# Editing a nanobody against a putative acetyltransferase

The target was a putative acetyltransferase from Bacillales.

Target sequence: MKLEIFQPTIEQKHVFQNLMELYQYDFSEFESEDVDENGLFGYKYLDYYWTIPTHFPFLIKVDGNLAGFALVREIASEDSSCSSYLKICEFFIMKKYRKEGIGKQAAFHIFDLFQGVWEVAELETNLPAQKFWRKTISEYTNNEFVEIQRDHWPGPIQRFVTTESLPIQSLALLP

Starting nanobody, numbered sequentially along its chain: DVQLVESGGGLVQPGGSLRLSCAASESIFSGKRMAWYRQGPGEQRELVAVILSSGLTNYADSVKGRFTISRDNAKNMVYLLMSNLRPEDTAVYYCNRLDGDPWGQGTQVTVSS

Predicted starting complex, target first:
């Protein structure tokens, strides 16, 4: 199995839009959203991931096939102990690939791309996502994470730190 | 203490190219997401490009396809290659870590016919 994670090109924006529709449909059991007059859910903030440098879109492929996406943001922190944190805003794996640890491996790859403080938040009602993220983050950090609460977010938040962002090929060159 | 030194600015004609350089102290640079910002006359400083320590990059829409950010981790250097320059690119350019403070002097880029 070959897992690939990469930033979409301008020409791939429409691919991202189509996958976003599948994600929004899949996510609709946790939110009460209606399609527009063209039958599309859309995503209000999608264009920001093509125009704002702190908004990072990723496409995910498995064995050369489109398998999902992730949206990552750097968010300014009001906490005096750090100036910003990283957030996974959206994470989607096609139903076909929701097995054999593919989602976990994709998440690990994304965490490896950034050095800093992460916060991953789940909807209070989305128990499968809560289980997935707790397990994935526990494995990634060897249990070095905390759960926090924020006044404006009713669900759990996992907070942890990544301290290295070296490519795998750079690690292979070490004695 | 903390040092940021931008260089490579100048006067160019529309369609021209420039390469900006930024020397950063290790405390600012090492392991950090680095960025170029710019500030035009009477404007707020805007984020132009970001580069992660892994080498991944991202750009503001106004410069995408024309500017290239790069870094040399061994030398604590960040670069901005600007091509197909336009009058609206005229600004003082600053480098820093993302959300960093304090700032360097910047380097002036003027695009004028």
């Amino acid at each position: 199995m070959k897992l690939e994670i990469f930033q979409p090109t301008i020409e791939q924006k429409h691919v991202f839009q189509n996958l976003m529709e599948l994600y929004q449909y899949d996510f609709s059991e946790f939110e009460s959203e209606d399609v527009d007059e063209n039958g599309l859910f859309g995503y209000k903030y999608l264009d920001y991931y093509w125009t704002i440098p702190t908004h990072f879109p990723f496409l995910i492929k498995v064995d050369g096939n489109l398998a999902g996406f992730a949206l990552v943001r750097e968010i300014a922190s009001e906490d005096s102990s750090c100036s910003s944190y990283l957030k996974i805003c959206e994470f989607f794996i096609m139903k076909k690939y929701r097995k054999e640890g593919i989602g976990k491996q994709a998440a690990f790859h994304i965490f490896d791309l950034f050095q800093g403080v992460w916060e991953v938040a789940e909807l209070e009602t989305n128990l499968p996502a809560q289980k997935f993220w707790r397990k994935t983050i526990s494995e990634y950090t060897n249990n070095e994470f905390v759960e926090i609460q924020r006044d404006h977010w009713p669900g759990p938040i996992q907070r942890f730190v990544t301290t290295e962002s070296l490519p795998i090929q750079s690690l292979a060159l070490l004695p | 203490d903390v040092q940021l030194v931008e260089s490579g600015g100048g006067l160019v004609q529309p369609g021209g190219s420039l390469r900006l350089s930024c020397a950063a102290s290790e405390s600012i640079f090492s392991g950090k997401r680095m960025a170029w910002y710019r500030q035009g006359p009477g404007e707020q400083r805007e984020l132009v490009a970001v580069i992660l320590s892994s080498g991944l990059t991202n750009y503001a829409d106004s410069v995408k396809g024309r500017f290239t950010i790069s870094r040399d981790n061994a030398k604590n250097m960040v670069y901005l290659l600007m091509s197909n320059l336009r009058p609206e690119d005229t600004a003082v350019y600053y480098c820093n870590r993302l959300d960093g403070d304090p700032w360097g002097q910047g380097t002036q880029v003027t695009v004028s016919s």

All structures and changes in binding were computed, and none was checked by measurement.

## R33K/N58F

The first design edited two binder residues. R33 in CDR1 had formed a salt bridge with target E74, touched L86 and hydrogen-bonded to the Q115 backbone. N58 in CDR2 had bonded to the backbone of target P53 and H55 while resting against P53 and F56.

The pair ranked lower than the start, which remained the working design. No reliable pose emerged. Either edit could have disrupted directional polar contacts.

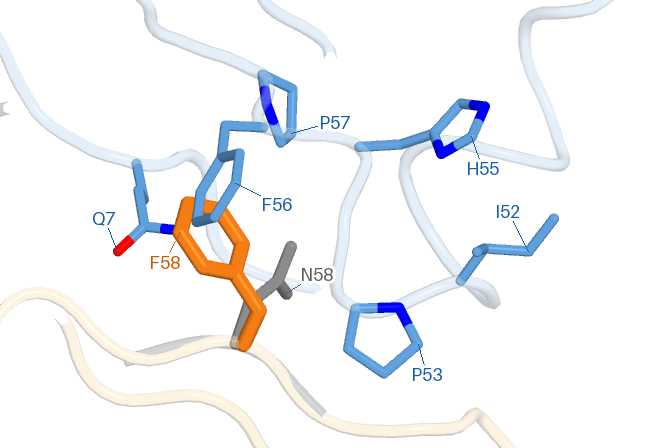
N58F laid onto the earlier pose near target P53, H55 and F56, with the old side chain gray, the new one orange and target residues blue. The close-ups each come from a single predicted structure, whose polar contacts are dashed; the text goes by what most predictions agree on, which may be fewer bonds.

## L56N

Binder L56 in CDR2 had lain against target Q7, F58 and L113. With asparagine there, the predicted effect was negative. The model could not place this binder confidently, but a polar amide was probably a poor partner for the hydrophobic F58 and L113.

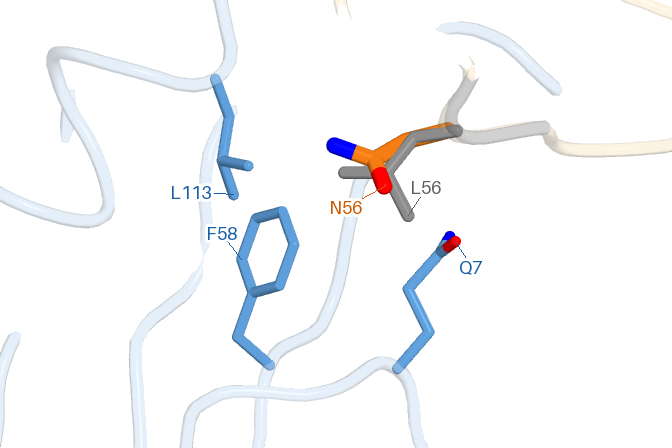
L56N laid onto the earlier pose near target Q7, F58 and L113.

## L52A

Binder L52, also in CDR2, had contacted target F56 and F114. Trimmed to alanine, it gave a much stronger modelled interaction, and this became the working design.

A52 only grazed target L113, but other binder residues gained contacts: R33 and L56 reached target F114, and S54 hydrogen-bonded to the target L113 backbone. The leucine may have acted as a spacer, keeping its neighbors from settling onto the surface.

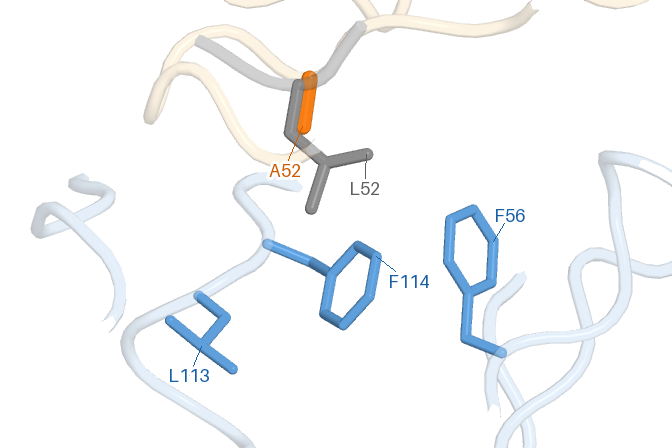
L52A beside target F56, L113 and F114.

## R33M

Methionine replaced binder R33, which now touched target F114 as well as E74, L86 and Q115. The design ranked far lower and was dropped.

The pose shifted, with M33 lying against target F56, E74 and F114. In this sequence background, those contacts apparently did not repay the loss of the salt bridge and backbone hydrogen bond.

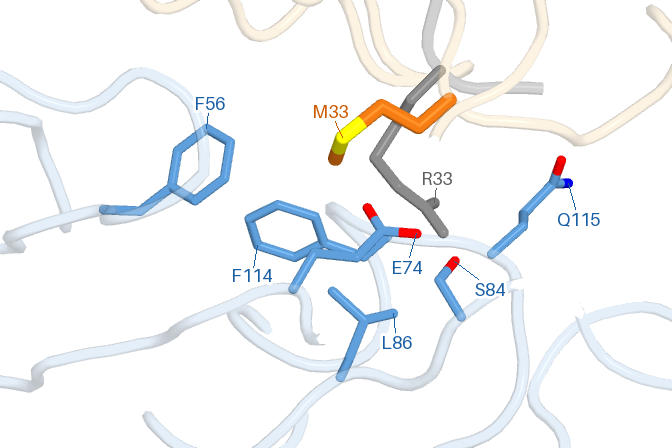
R33M among target F56, E74, L86, F114 and Q115.

## L98V

In CDR3, binder L98 had rested on target T54 and E74. Shortening it to valine left the ranking essentially unchanged, and leucine stayed. V98 touched only E74, suggesting that the contact with target T54 contributed little here.

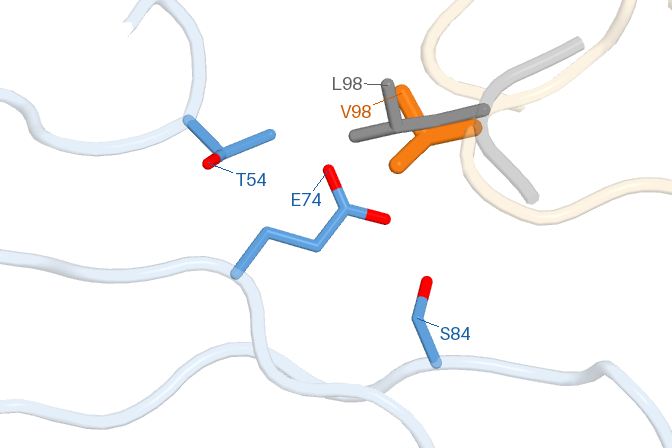
L98V near target T54, E74 and S84.

## S54T

Binder S54 in CDR2 had touched target L113 and bonded to its backbone. Threonine was computed to be favorable and joined L52A in the working design.

It preserved both contacts, while binder S53 gained a hydrogen bond to target Q115. Threonine keeps the hydroxyl and adds a methyl branch, which may have steadied the loop.

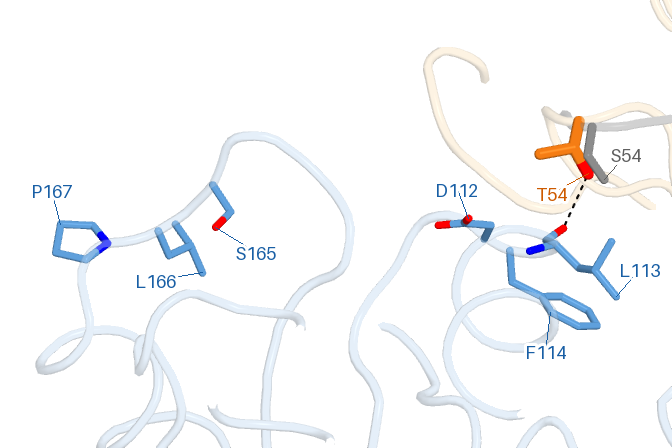
S54T near target D112, L113, F114 and S165.

## Y59R/R97K

Binder Y59 in CDR2 had only brushed target T51 and P53, and R97 in CDR3 had no lasting target contact. Editing both made the nanobody far less likely to bind, by the model.

R59 brushed the same residues and K97 likewise held no steady contact, so the interface did not explain the loss.

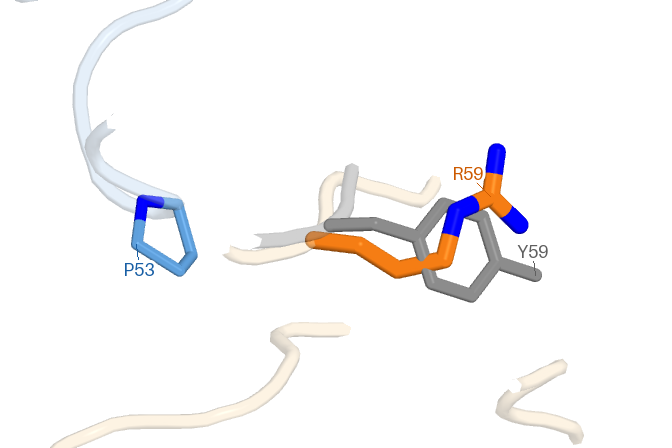
Y59R beside target P53.

## G31R

Arginine was placed at binder G31, a CDR1 residue in marginal contact with target Q115. The predicted effect was strongly negative, and no dependable pose was found. The long, charged side chain may have lacked room, or the loop may have needed glycine's backbone freedom.

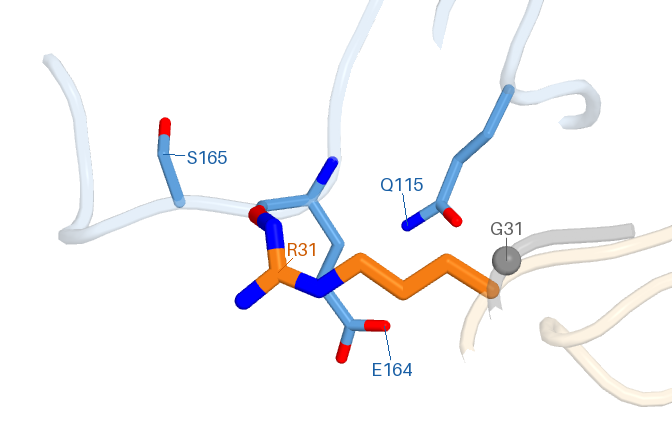
G31R near target Q115, E164 and S165.

## L98I/D99N

This design edited adjacent CDR3 residues: binder L98, against target T54 and E74, and D99, which skimmed target A76 and S84. It ranked far below the working design.

I98 kept both of leucine's partners, and N99 settled against A76, so the contacts offered no clear cause. Altered branching or the lost negative charge could have mattered, but neither edit was tested alone.

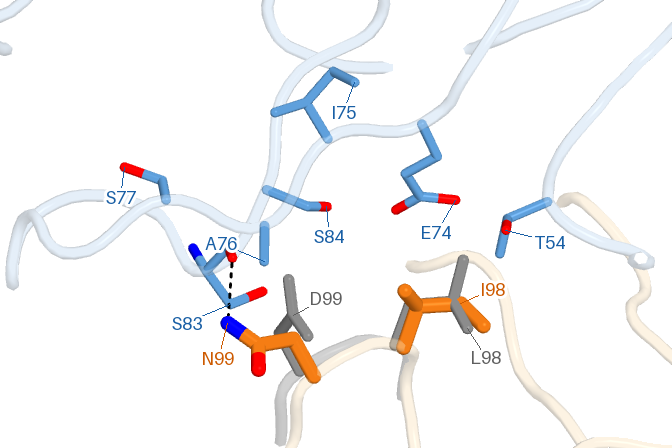
L98I/D99N near target T54, E74, A76 and S84.

## Y59W

Binder Y59, still at the fringe of target T51 and P53, was enlarged to tryptophan. The modelled interaction got weaker. W59 made the same faint contacts, so any cost may have come from accommodating a larger ring within the nanobody.

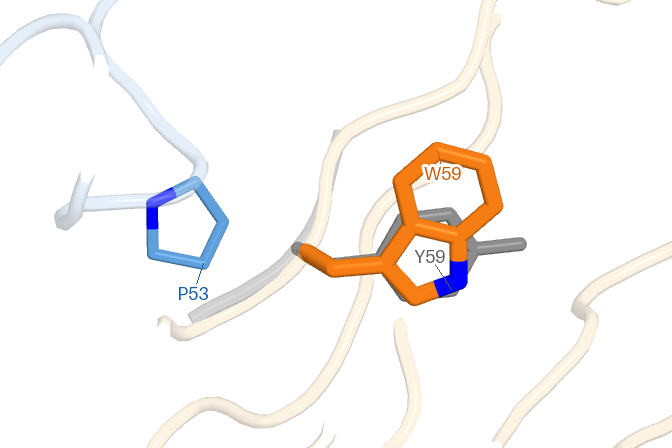
Y59W beside target P53.

## S53Y

Binder S53 in CDR2 had hydrogen-bonded to target Q115. Tyrosine was computed to be highly unfavorable, and the pose became uncertain. It carries its hydroxyl much farther from the backbone, so it probably could not reproduce the bond and may have crowded the loop.

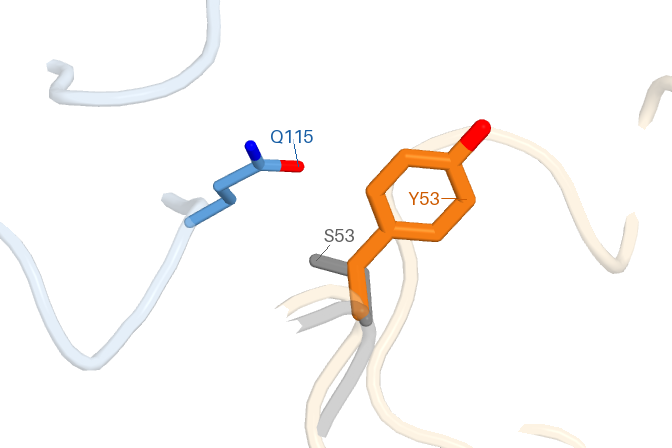
S53Y beside target Q115.

## N58L

Leucine replaced binder N58, which had bonded to the backbone of target P53 and H55 and touched F56. By the model, binding became much less likely.

There was no trustworthy pose to inspect. Leucine is close to asparagine in size, but its side chain cannot hydrogen-bond, which pointed to the amide as the important feature. The earlier loss with R33K/N58F was consistent with this.

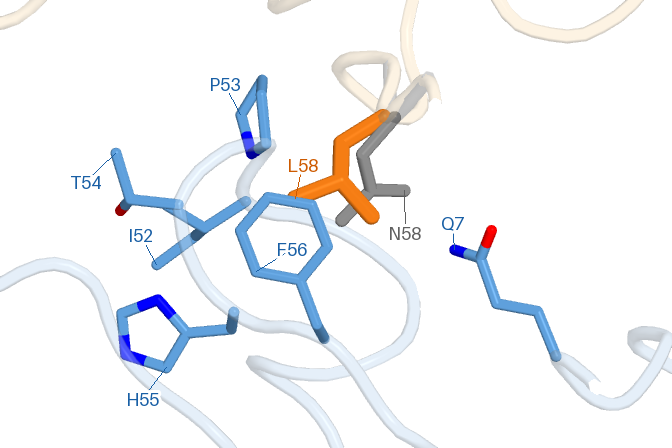
N58L laid onto the earlier pose near target P53, H55 and F56.

## A52K

Binder A52, in light contact with target L113 and F114, was lengthened to lysine. The design ranked far lower and could not be placed reliably. Lysine brought back bulk and added charge beside hydrophobic residues. Together with L52A, this suggested that the position suited a small side chain.

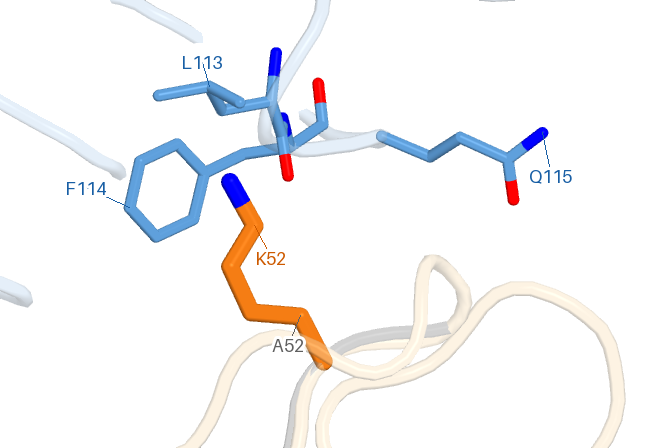
A52K laid onto the earlier pose near target L113, F114 and Q115.

## T57Y

Binder T57 in CDR2 had used its backbone to hydrogen-bond with target Q7. With tyrosine, the modelled interaction got much weaker, and no clear pose remained. A backbone bond needs no particular side chain, so the cause may have been indirect, such as losing the extended conformation that threonine favors.

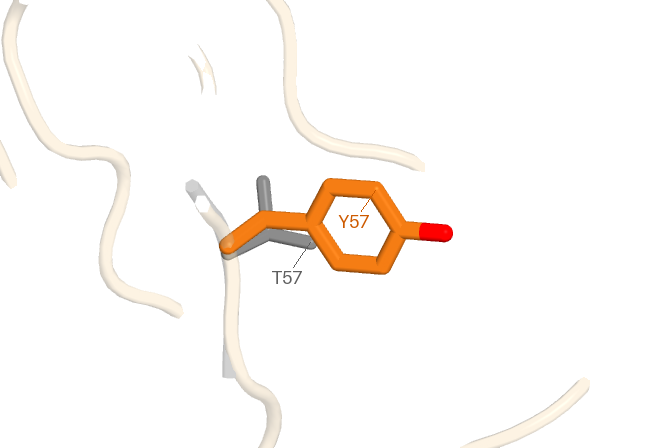
T57Y, with no target residue near enough to be drawn.

## R33M/L98V

Two earlier edits were combined on the L52A/S54T working design. Binder R33 had held its salt bridge to target E74 and its contacts with L86 and the Q115 backbone, while L98 had touched target T54 and E74. The predicted effect was positive, and both edits were carried forward.

M33 lay against target F56, E74 and F114, and V98 reached both of leucine's partners. Binder V50 gained contact with target F56, and binder T54 with target F114. Meanwhile, binder L56 left target Q7, and binder D61 lost its backbone hydrogen bond to target T51.

Alone, R33M had ranked far lower and L98V had been neutral. The two smaller side chains may together have allowed a closer fit against the target's aromatic rings. However, both single edits preceded S54T, so that threonine could also have contributed to the reversal.

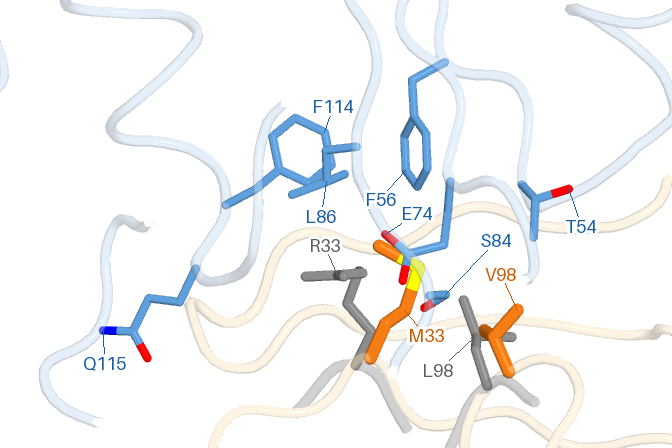
R33M/L98V among target T54, F56, E74 and F114.

## Y59F

This edit removed the hydroxyl from binder Y59, which had lightly touched target T51 and P53. The predicted effect was neutral, and tyrosine stayed.

F59 kept those slight contacts, and binder K32 gained a hydrogen bond to target S83 without evident benefit. Taken with Y59W, the result suggested that ring size mattered more than the hydroxyl.

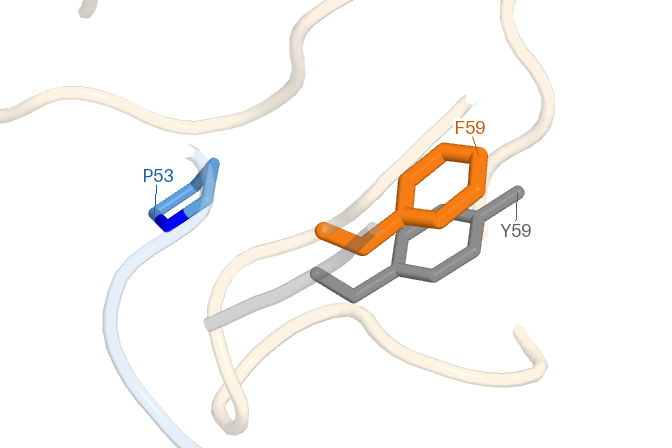
Y59F beside target P53.

## The resulting design and the target's preferences

The best design overall carried R33M/L52A/S54T/L98V. It ranked far higher than the start, and its interface was predicted with confidence.

Final sequence: DVQLVESGGGLVQPGGSLRLSCAASESIFSGKMMAWYRQGPGEQRELVAVIASTGLTNYADSVKGRFTISRDNAKNMVYLLMSNLRPEDTAVYYCNRVDGDPWGQGTQVTVSS

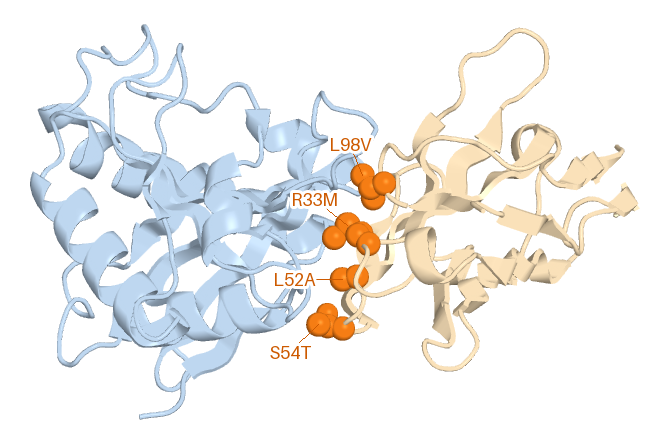
The final complex, with the target pale blue, the binder pale orange and side chains that differ from the start as orange spheres.

The predictions favored an interface carried mainly by CDR2, with moderately sized side chains covering the target's hydrophobic F56, F58, L113 and F114. Binder M33, V50, T54 and L56 provided that cover, apparently helped by a small alanine at position 52. Framework L47 and A60 rested against target P53, and binder V98 against target T54 and E74.

Around this packing, the model favored compact hydrogen-bonding residues: binder S53 for target Q115, binder T54 for the L113 backbone, and binder N58 for the backbone of P53 and H55. Binder T57 bonded through its own backbone to target Q7. Methionine at binder position 33 was favored over arginine only with V98 and T54 present, so these three were best treated as a set.

The edits to avoid, by these predictions, were bulky side chains at binder positions 31, 52, 53 and 57, asparagine at 56, a nonpolar replacement at 58 and tryptophan at 59, along with the pairs Y59R/R97K and L98I/D99N.